Q: What chemical problem does this site pose for a small binding protein? The target is a SAM-dependent methyltransferase from Streptomyces, and the binder is a 70-residue minibinder.
Target sequence: MTAFEPIGCATGDAERLGELLAAATPLAGRGTPVVLAGWGPPERCATSSVLRVATRLADPLRGARSWRPALRDDLEEIAQRAGLRPDGSGRVACPFGYADVNNAVRGLLSTGLFDPAITATGQEQVDKEVTEALHPHVRQDGTVWMPNVFRYLIARTPQ
Starting binder sequence: GIEVDQTTEEIEIDGFLIARTTIRIRFRDLDVTLRVLLGARDGVAVWIEADPALTRDGRPVIVLADSDLL

Here is the predicted structure of the unmutated complex.
Amino acid sequence: MTAFEPIGCATGDAERLGELLAAATPLAGRGTPVVLAGWGPPERCATSSVLRVATRLADPLRGARSWRPALRDDLEEIAQRAGLRPDGSGRVACPFGYADVNNAVRGLLSTGLFDPAITATGQEQVDKEVTEALHPHVRQDGTVWMPNVFRYLIARTPQ
Amino acid sequence: GIEVDQTTEEIEIDGFLIARTTIRIRFRDLDVTLRVLLGARDGVAVWIEADPALTRDGRPVIVLADSDLL
């Protein structure tokens, strides 16, 4: 099954990614390559500080407990639980960037990732908090640049 | 081993300029290209796009991304 429409999973929810994978792999033939990708460690991902605004504002009490940093080994566990055979893995730089802060706020909010936070605290508060979180990532020329490390896993369906 | 090429370019999508990173992974029969950005496309969040991914012998490749790690 091609990934022309790759499916985003709920944040930090290995169960959902496993469910999507379990739905897709029976449609594939034997030995089919499966590529999984996800965030690397949060300390290697500048964008994580901005994304934490979404969970923190959505539920201040539960958000601190429900924050799930990118788990470095989750991809291999997900693949193994789905019956896949790991075949290779690695890391790759995957920066996110925008022309300026306003463009970054518009782009980030358009993803829907901050909708629960907006429901909980209002648009104005989310705009403020995201803008503040973006400030360390603004370059001298006004562009926003967030370097990240992604992980990938190559696995295969059983023979 | 695994060969990975990465480039990043500015594109315009839904009326704003955004960086898109293109990652090509080649390994054995696998040759897949991922296009990664964090932003809307036609009002829908687009985390990771893959070109139609096929092995060299035309078999499908499954690509899934965990774009919701928050």
């Amino acid at each position: 099954m091609t990934a022309f429409e790759p499916i985003g999973c709920a944040t930090g929810d290995a169960e959902r990614l496993g469910e999507l994978l379990a739905a897709a792999t029976p449609l594939a033939g034997r030995g089919t390559p499966v590529v999984l990708a996800g965030w690397g460690p949060p300390e290697r991902c500048a964008t994580s500080s901005v994304l934490r605004v979404a969970t923190r504002l959505a539920d201040p009490l539960r958000g601190a407990r429900s924050w799930r940093p990118a788990l470095r080994d989750d991809l291999e566990e997900i693949a193994q639980r789905a019956g896949l055979r790991p075949d290779g893995s690695g890391r790759v730089a995957c920066p996110f960037g925008y022309a300026d802060v306003n463009n970054a706020v518009r782009g980030l909010l358009s993803t829907g990732l901050f909708d629960p936070a907006i429901t909980a605290t209002g648009q104005e508060q989310v705009d403020k908090e995201v803008t503040e979180a973006l400030h360390p990532h603004v370059r001298q020329d006004g562009t926003v640049w967030m370097p990240n490390v992604f992980r990938y896993l190559i696995a295969r369906t059983p023979q | 081993g695994i060969e990975v090429d990465q480039t990043t370019e500015e594109i315009e999508i839904d009326g704003f300029l955004i960086a898109r990173t293109t990652i090509r992974i080649r390994f054995r029969d696998l040759d897949v290209t991922l296009r990664v950005l964090l932003g809307a496309r036609d009002g829908v969040a687009v985390w990771i796009e893959a070109d139609p991914a096929l092995t060299r012998d035309g078999r499908p490749v499954i690509v899934l991304a965990d774009s919701d790690l928050l």

A: Much of the target's surface here is greasy. Strands carrying Val35, Phe96 and Phe150 lie beside a helix lined with Leu17, Leu20 and Leu21, and charges such as Asp87 and Arg156 sit at the margin. A binder has to cover the grease, pair with exposed strand backbone and still give polar groups partners. Everything said here about structures and effects is a model's computed prediction, likely but not tested by experiment.

Q: The first step combines leucine 30 to phenylalanine in strand 3, arginine 59 to serine in a loop, and aspartate 68 to threonine in the loop after strand 5. What happens?

A: It is predicted to be neutral, so the starting design remains the current lead. Phe30 keeps Leu30's contacts with target Pro33, Val35 and Ile154. Ser59 gives up a side-chain hydrogen bond to the backbone of target Arg30, while Thr68 gains one to the backbone of Gly12. One polar contact may simply offset the other.

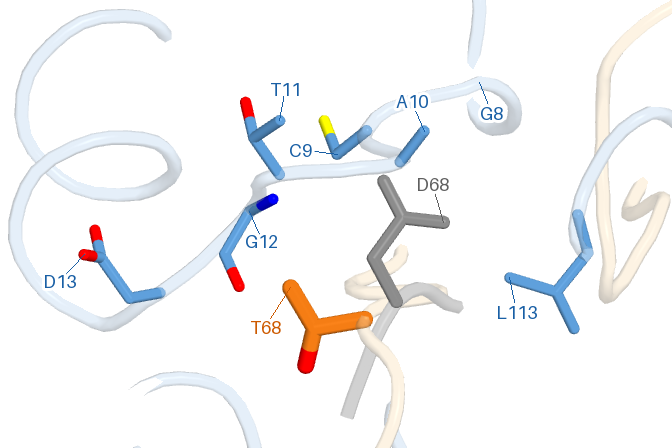
Aspartate 68 to threonine, old side chain gray and new one orange, near target residues Thr11, Gly12 and Asp13 in blue. Each close-up shows one of several predicted models, with close polar atoms joined by dashes; some don't hold up in repeat predictions, and the text doesn't count them.

Q: Next come threonine 8 to alanine in strand 1, with phenylalanine 16 to histidine and leucine 17 to valine in strand 2. Do they help?

A: Together they rank higher and become the current lead. Ala8 keeps target Trp145 but leaves Pro95, and His16 loses Phe16's contacts with Arg106 and Gly107. Val17 exchanges Ala99 for Tyr98 and Asn103. The binder also shifts, letting its Glu10 hydrogen-bond to Asn103 and to the backbone of Ala99. Those new polar partners may contribute, but the three replacements cannot be separated.

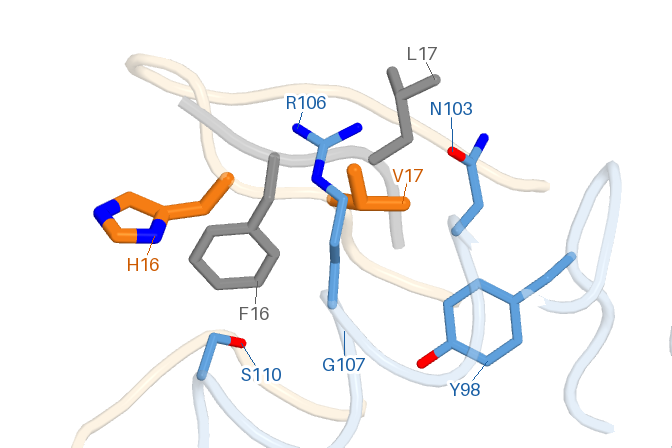
Leucine 17 to valine and phenylalanine 16 to histidine, with the old binder laid onto the new pose, near target Tyr98, Asn103, Arg106 and Ser110.

Q: Suppose alanine 8 goes back to threonine, alongside valine 36 to isoleucine in strand 3?

A: Predicted affinity falls, and the current lead stays. Thr8 regains target Pro95, and Ile36 touches the same Cys94, Phe96 and Phe150 as Val36 did. The pose moves, however, and Glu10 loses its bonds to Ala99 and Asn103. Isoleucine's extra bulk may fit poorly, though Thr8 could equally be responsible.

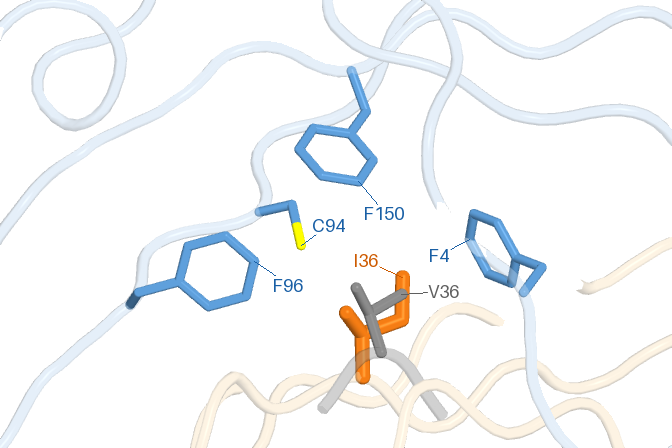
Valine 36 to isoleucine beside target Cys94, Phe96 and Phe150.

Q: What about alanine 19 to arginine in strand 2, with leucine 70 to glycine at the chain's end?

A: This step ranks far lower and is not carried forward. Ala19 lies against target Phe96 and Tyr98; Arg19 instead meets Gly97 and Trp145 and pairs with Gly97 through its backbone. Gly70 gives up Leu70's packing on Leu51 and Arg52. A long, charged side chain probably suits the aromatic patch badly, but the loss at position 70 may share the blame.

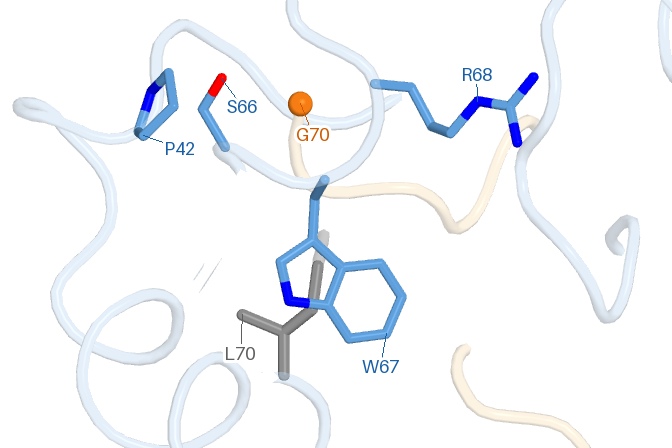
Leucine 70 to glycine, with the old binder laid onto the new pose, near target Pro42, Ser66, Trp67 and Arg68.

Q: And alanine 50 to valine in strand 4, with arginine 59 to lysine in its loop?

A: Predicted to be neutral, this pair leaves the current lead in place. Val50 reaches target Phe4, which Ala50 does not, while neither Arg59 nor Lys59 holds a steady contact. The pose shifts: Glu10 loses Ala99 and Asn103, and His16 gains hydrogen bonds to Asn103 and Arg106. The gains and losses may balance, so losing Glu10's bonds need not be costly by itself.

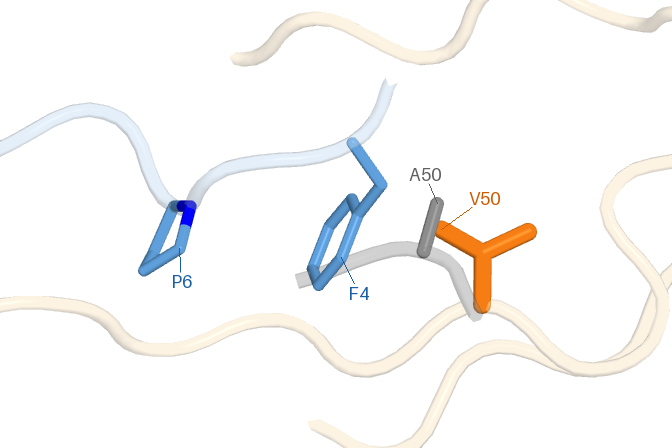
Alanine 50 to valine near target Phe4 and Pro6.

Q: Now valine 44 to arginine in a loop, aspartate 66 to serine in strand 5, and leucine 70 to valine?

A: No real change is predicted, and the current lead stands. Position 44 has little contact either way. Ser66 retains the backbone pairing with target Ala37 but not Asp66's contact with Leu17. Val70 moves from Leu51 and Arg52 to Trp39, Pro42, Cys45 and Ser48. Valine is still greasy enough to find a new surface, which may be why the swap is tolerated.

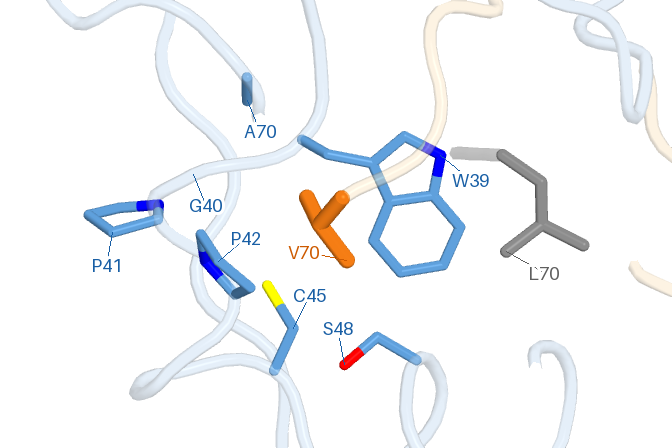
Leucine 70 to valine, with the old binder laid onto the new pose, near target Trp39, Pro42, Cys45 and Ser48.

Q: How does valine 36 to tyrosine fare together with leucine 69 to valine in the loop after strand 5?

A: It ranks lower, so the current lead is kept. Tyr36 holds the same target residues as Val36: Cys94, Phe96 and Phe150. Val69, by contrast, loses Leu69's packing on Trp39, Ser48 and Leu51. The shorter side chain probably fills that pocket less well, although tyrosine's bulk and polar hydroxyl may also count against the pair.

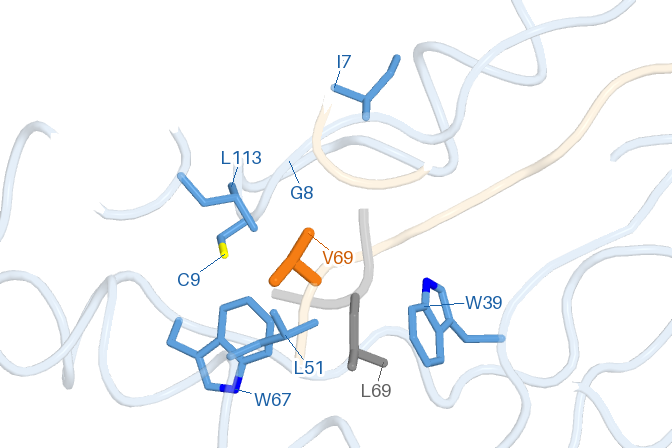
Leucine 69 to valine near target Cys9, Trp39, Leu51 and Leu113.

Q: Consider isoleucine 18 to tryptophan in strand 2, with leucine 64 to aspartate and alanine 65 to methionine in strand 5.

A: The trio is predicted to be deleterious, and the current lead is unchanged. Trp18 adds almost nothing, and Met65 gains target Ala37 and Phe150. Asp64 keeps its backbone pairing with Val35 and Ala37 but leaves Leu20, Leu21 and Leu36. A charge facing those leucines is the likeliest cost.

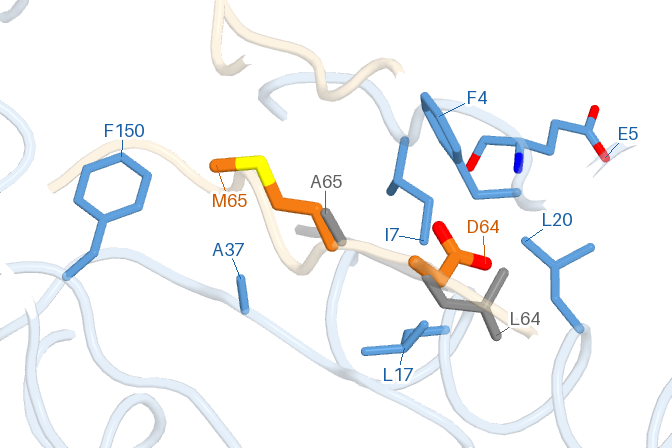
Leucine 64 to aspartate and alanine 65 to methionine near target Ile7, Leu17, Leu20, Ala37 and Phe150.

Q: What follows from isoleucine 25 to asparagine in strand 2, with leucine 69 to alanine?

A: Predicted affinity falls sharply, and the current lead remains. The model no longer settles on a reliable placement for the binder, so there are no new contacts to compare. Before the step, Ile25 rests on target Tyr152 and Leu69 on Trp39, Ser48 and Leu51. Both replacements trim greasy surface, which may weaken the hold, but their shares are unknown.

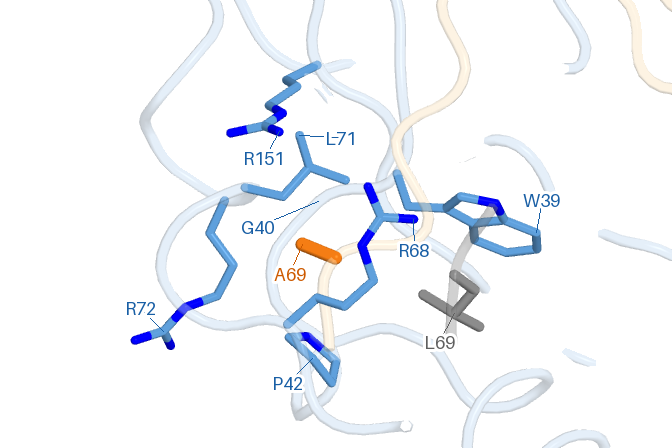
Leucine 69 to alanine, with the variant laid onto the earlier design's pose, near target Trp39, Pro42 and Arg68.

Q: Does glutamine 6 to lysine in strand 1 work with leucine 64 to phenylalanine and leucine 69 to isoleucine?

A: No: the combination ranks far lower, and the current lead holds. Lys6 loses target Pro95, and Ile69 keeps only a trace of Leu69's contact with Trp39. Phe64 preserves Leu64's contacts and adds Ala24, yet the pose shifts and Glu10 loses Ala99 and Asn103. The weakened greasy contact at 69 may matter, but no single replacement can be blamed.

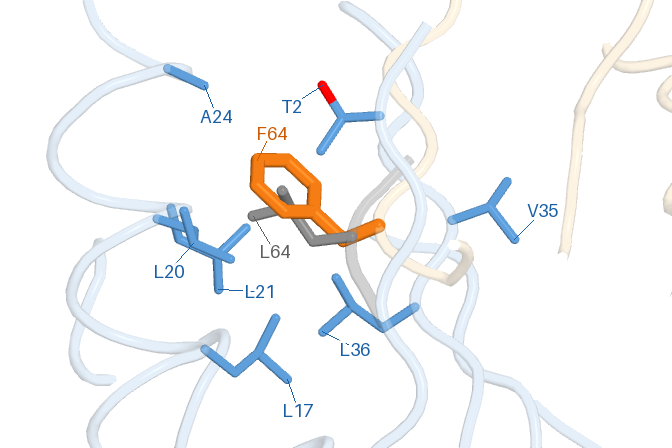
Leucine 64 to phenylalanine near target Leu17, Leu20, Leu21, Ala24 and Leu36.

Q: Next, proline 60 to isoleucine in a loop, with isoleucine 62 to phenylalanine and alanine 65 to glycine in strand 5?

A: Predicted affinity falls, leaving the current lead as it was. Ile62 packs against target Ala24, Thr25, Thr32 and Val34 and pairs through its backbone with Pro33 and Val35. Phe62 loses all of that. The larger ring may not fit beside the target strand, though the neighboring replacements could also disturb it.

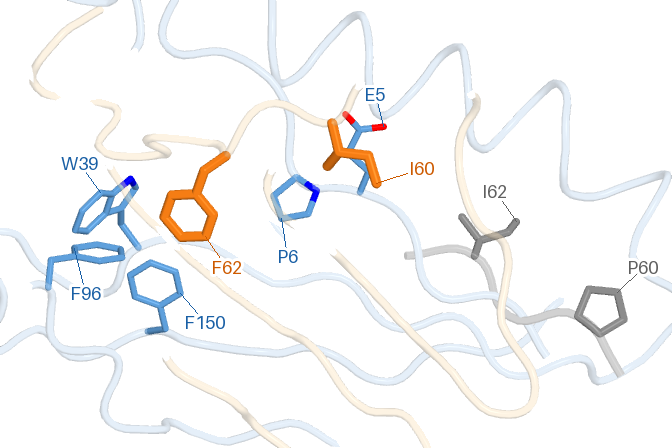
Isoleucine 62 to phenylalanine and proline 60 to isoleucine, with the old binder laid onto the new pose, near target Pro6, Trp39, Phe96 and Phe150.

Q: What do isoleucine 48 to valine in strand 4 and aspartate 51 to glutamate in the following loop do?

A: They are predicted to be beneficial, and the result is the new current lead. Neither position has more than slight contact before or after. Elsewhere, the binder's Ile23 gains target Phe150, Val36 gains Trp39 and Ala45 gains Thr111, while Gln6 leaves Ala93. The direct contacts do not explain why these replacements help.

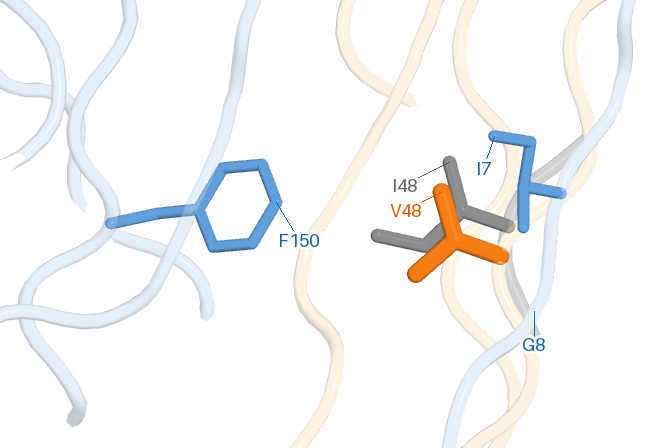
Isoleucine 48 to valine near target Ile7, Gly8 and Phe150.

Q: And alanine 19 to threonine, with alanine 50 to glycine?

A: The pair ranks far lower and is set aside. Thr19 gains backbone pairing with target Gly97 and contact with Trp145, but leaves Phe96 and Tyr98. Glu10 again loses Ala99 and Asn103. As with Arg19, a larger, polar side chain may disturb this close fit; Gly50, which has no steady contact, cannot be excluded.

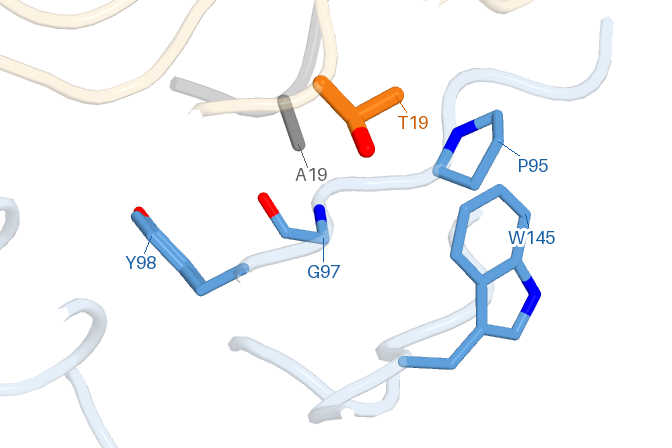
Alanine 19 to threonine, with the old binder laid onto the new pose, near target Pro95, Gly97, Tyr98 and Trp145.

Q: What of glutamine 6 to tyrosine in strand 1, with leucine 37 to phenylalanine in strand 3?

A: Predicted affinity rises, and this variant becomes the current lead. Gln6 lies on target Val92 and Pro95; Tyr6 keeps both and adds Ala93 and Trp145. Position 37 hardly meets the target in either form. An aromatic ring suits this greasy, aromatic patch, so Tyr6 is the more likely contributor, though Phe37 is not tested apart.

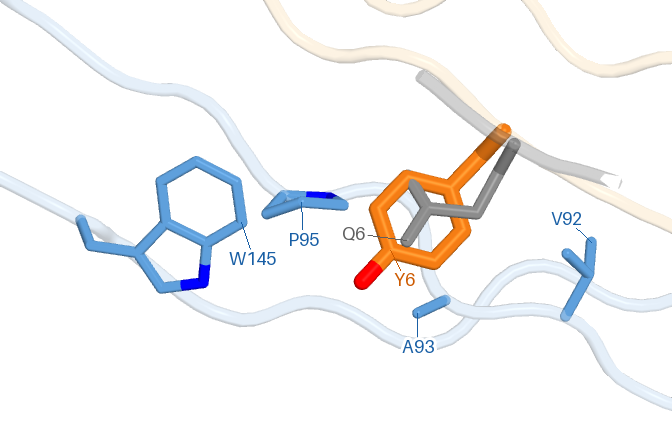
Glutamine 6 to tyrosine among target Val92, Ala93, Pro95 and Trp145.

Q: Now phenylalanine 27 to lysine in strand 2, valine 36 to tyrosine, and leucine 64 to isoleucine?

A: This step is predicted to be strongly deleterious; the current lead stays. Lys27 forms a salt bridge with target Asp87 and still touches Ile154. Tyr36 trades Trp39 for Phe150. Ile64 keeps its backbone pairing but loses Cys9, Leu17 and Leu20, and Tyr6 loses Val92 and Trp145. Lost greasy contact probably outweighs the new charge pair, with the shares unresolved.

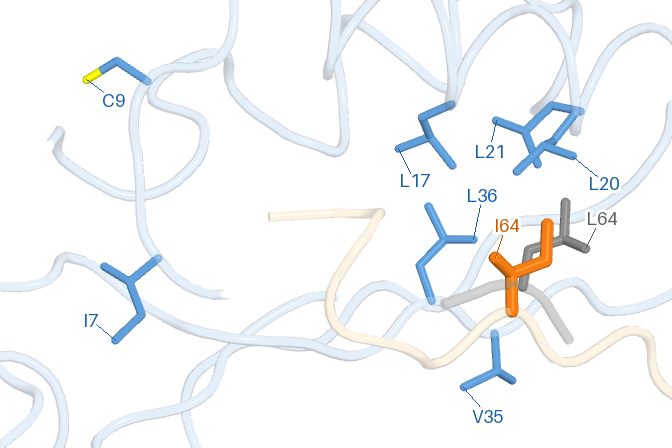
Leucine 64 to isoleucine near target Cys9, Leu17, Leu20, Leu21 and Leu36.

Q: How about proline 60 to lysine, isoleucine 62 to threonine, and aspartate 66 to leucine?

A: The set ranks lower, and the current lead is retained. Lys60 loses target Phe4 and Pro6. Thr62 still pairs with Pro33 and Val35 through its backbone, but its side chain abandons Phe4, Ala24, Thr32 and Val34. Leu66 swaps Asp13 for Leu17 and Leu75. The smaller, more polar Thr62 probably covers too little grease, though the other two may contribute.

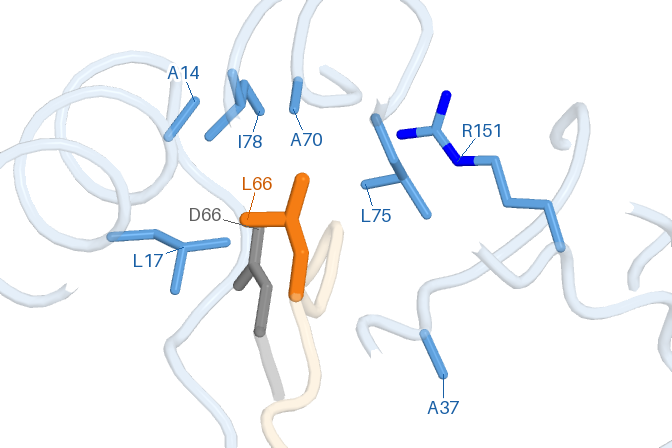
Aspartate 66 to leucine near target Ala14, Leu17, Ala37 and Leu75.

Q: And alanine 8 to valine, leucine 38 to arginine in strand 3, and threonine 55 to glycine in a loop?

A: Predicted affinity falls sharply, so the current lead is not replaced. Val8 adds target Pro95 to Trp145, whereas Gly55 loses Pro33. Arg38 remains on Phe96 but gives up Leu108 for Tyr98, and Tyr6 loses Trp145. Placing a charge where leucine met greasy residues is a plausible cause, but not an isolated one.

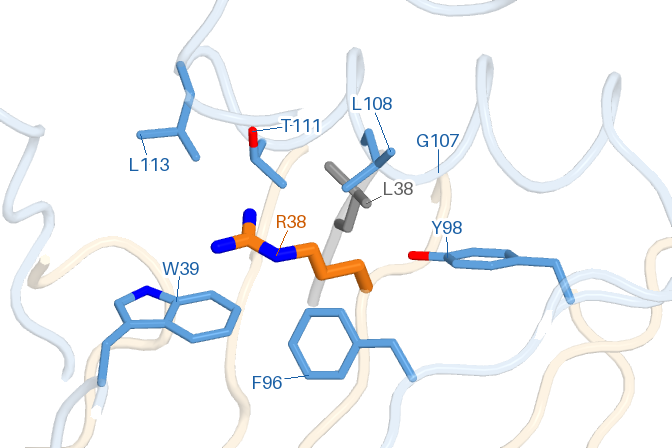
Leucine 38 to arginine near target Phe96, Tyr98, Gly107 and Leu108.

Q: Which design is the overall best, then, and how does it compare with the start?

A: It is the lead that carries Tyr6, Ala8, His16, Val17, Phe37, Val48 and Glu51. It ranks far higher than the starting design, and its interface is predicted with confidence.
Final binder sequence: GIEVDYTAEEIEIDGHVIARTTIRIRFRDLDVTLRVFLGARDGVAVWVEAEPALTRDGRPVIVLADSDLL

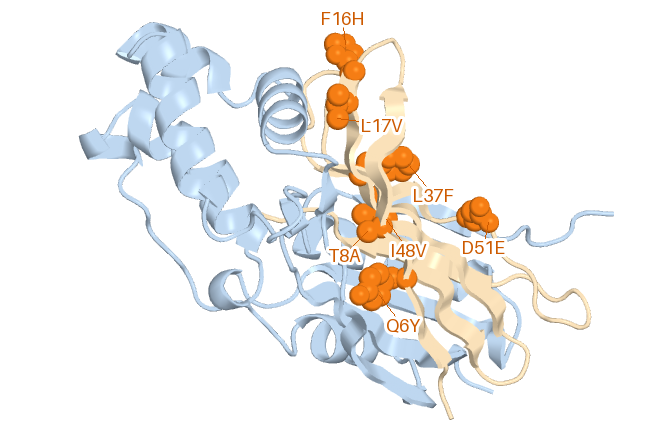
The whole final complex, target pale blue and binder pale orange, with the side chains that differ from the start shown as orange spheres.

Q: What does this target want from a binder?

A: The predictions favor a greasy core held beside paired strands. In strand 5, Leu64 fills the space near target Leu17, Leu20, Leu21 and Leu36, and Ile62 covers Ala24 and Val34; their backbones pair with Pro33, Val35 and Ala37. Leu69 covers Trp39 and Ser48. Every replacement tried at 62, 64 or 69 belongs to a step that ranks lower, even when it is also greasy, so shape seems to matter as well as greasiness. None was tested alone.

Strands 1 to 3 call for a similar match. Tyrosine at 6 appears to suit Val92, Pro95 and Trp145, while small alanine at 19 and valine at 36 look safer than the larger side chains tried there. Leu38, Phe27 and Ile25 are best kept greasy, with the same caution about combined replacements. At the margin, Arg28 and Asp29 form modelled salt bridges with target Asp87 and Arg156, but neither was varied.

Positions 30, 44 and 59 tolerate the replacements tried, as do 50 to valine, 66 to serine and 70 to valine. What to avoid is charge or lost bulk against the greasy center, and trust in a single new polar contact to repay it.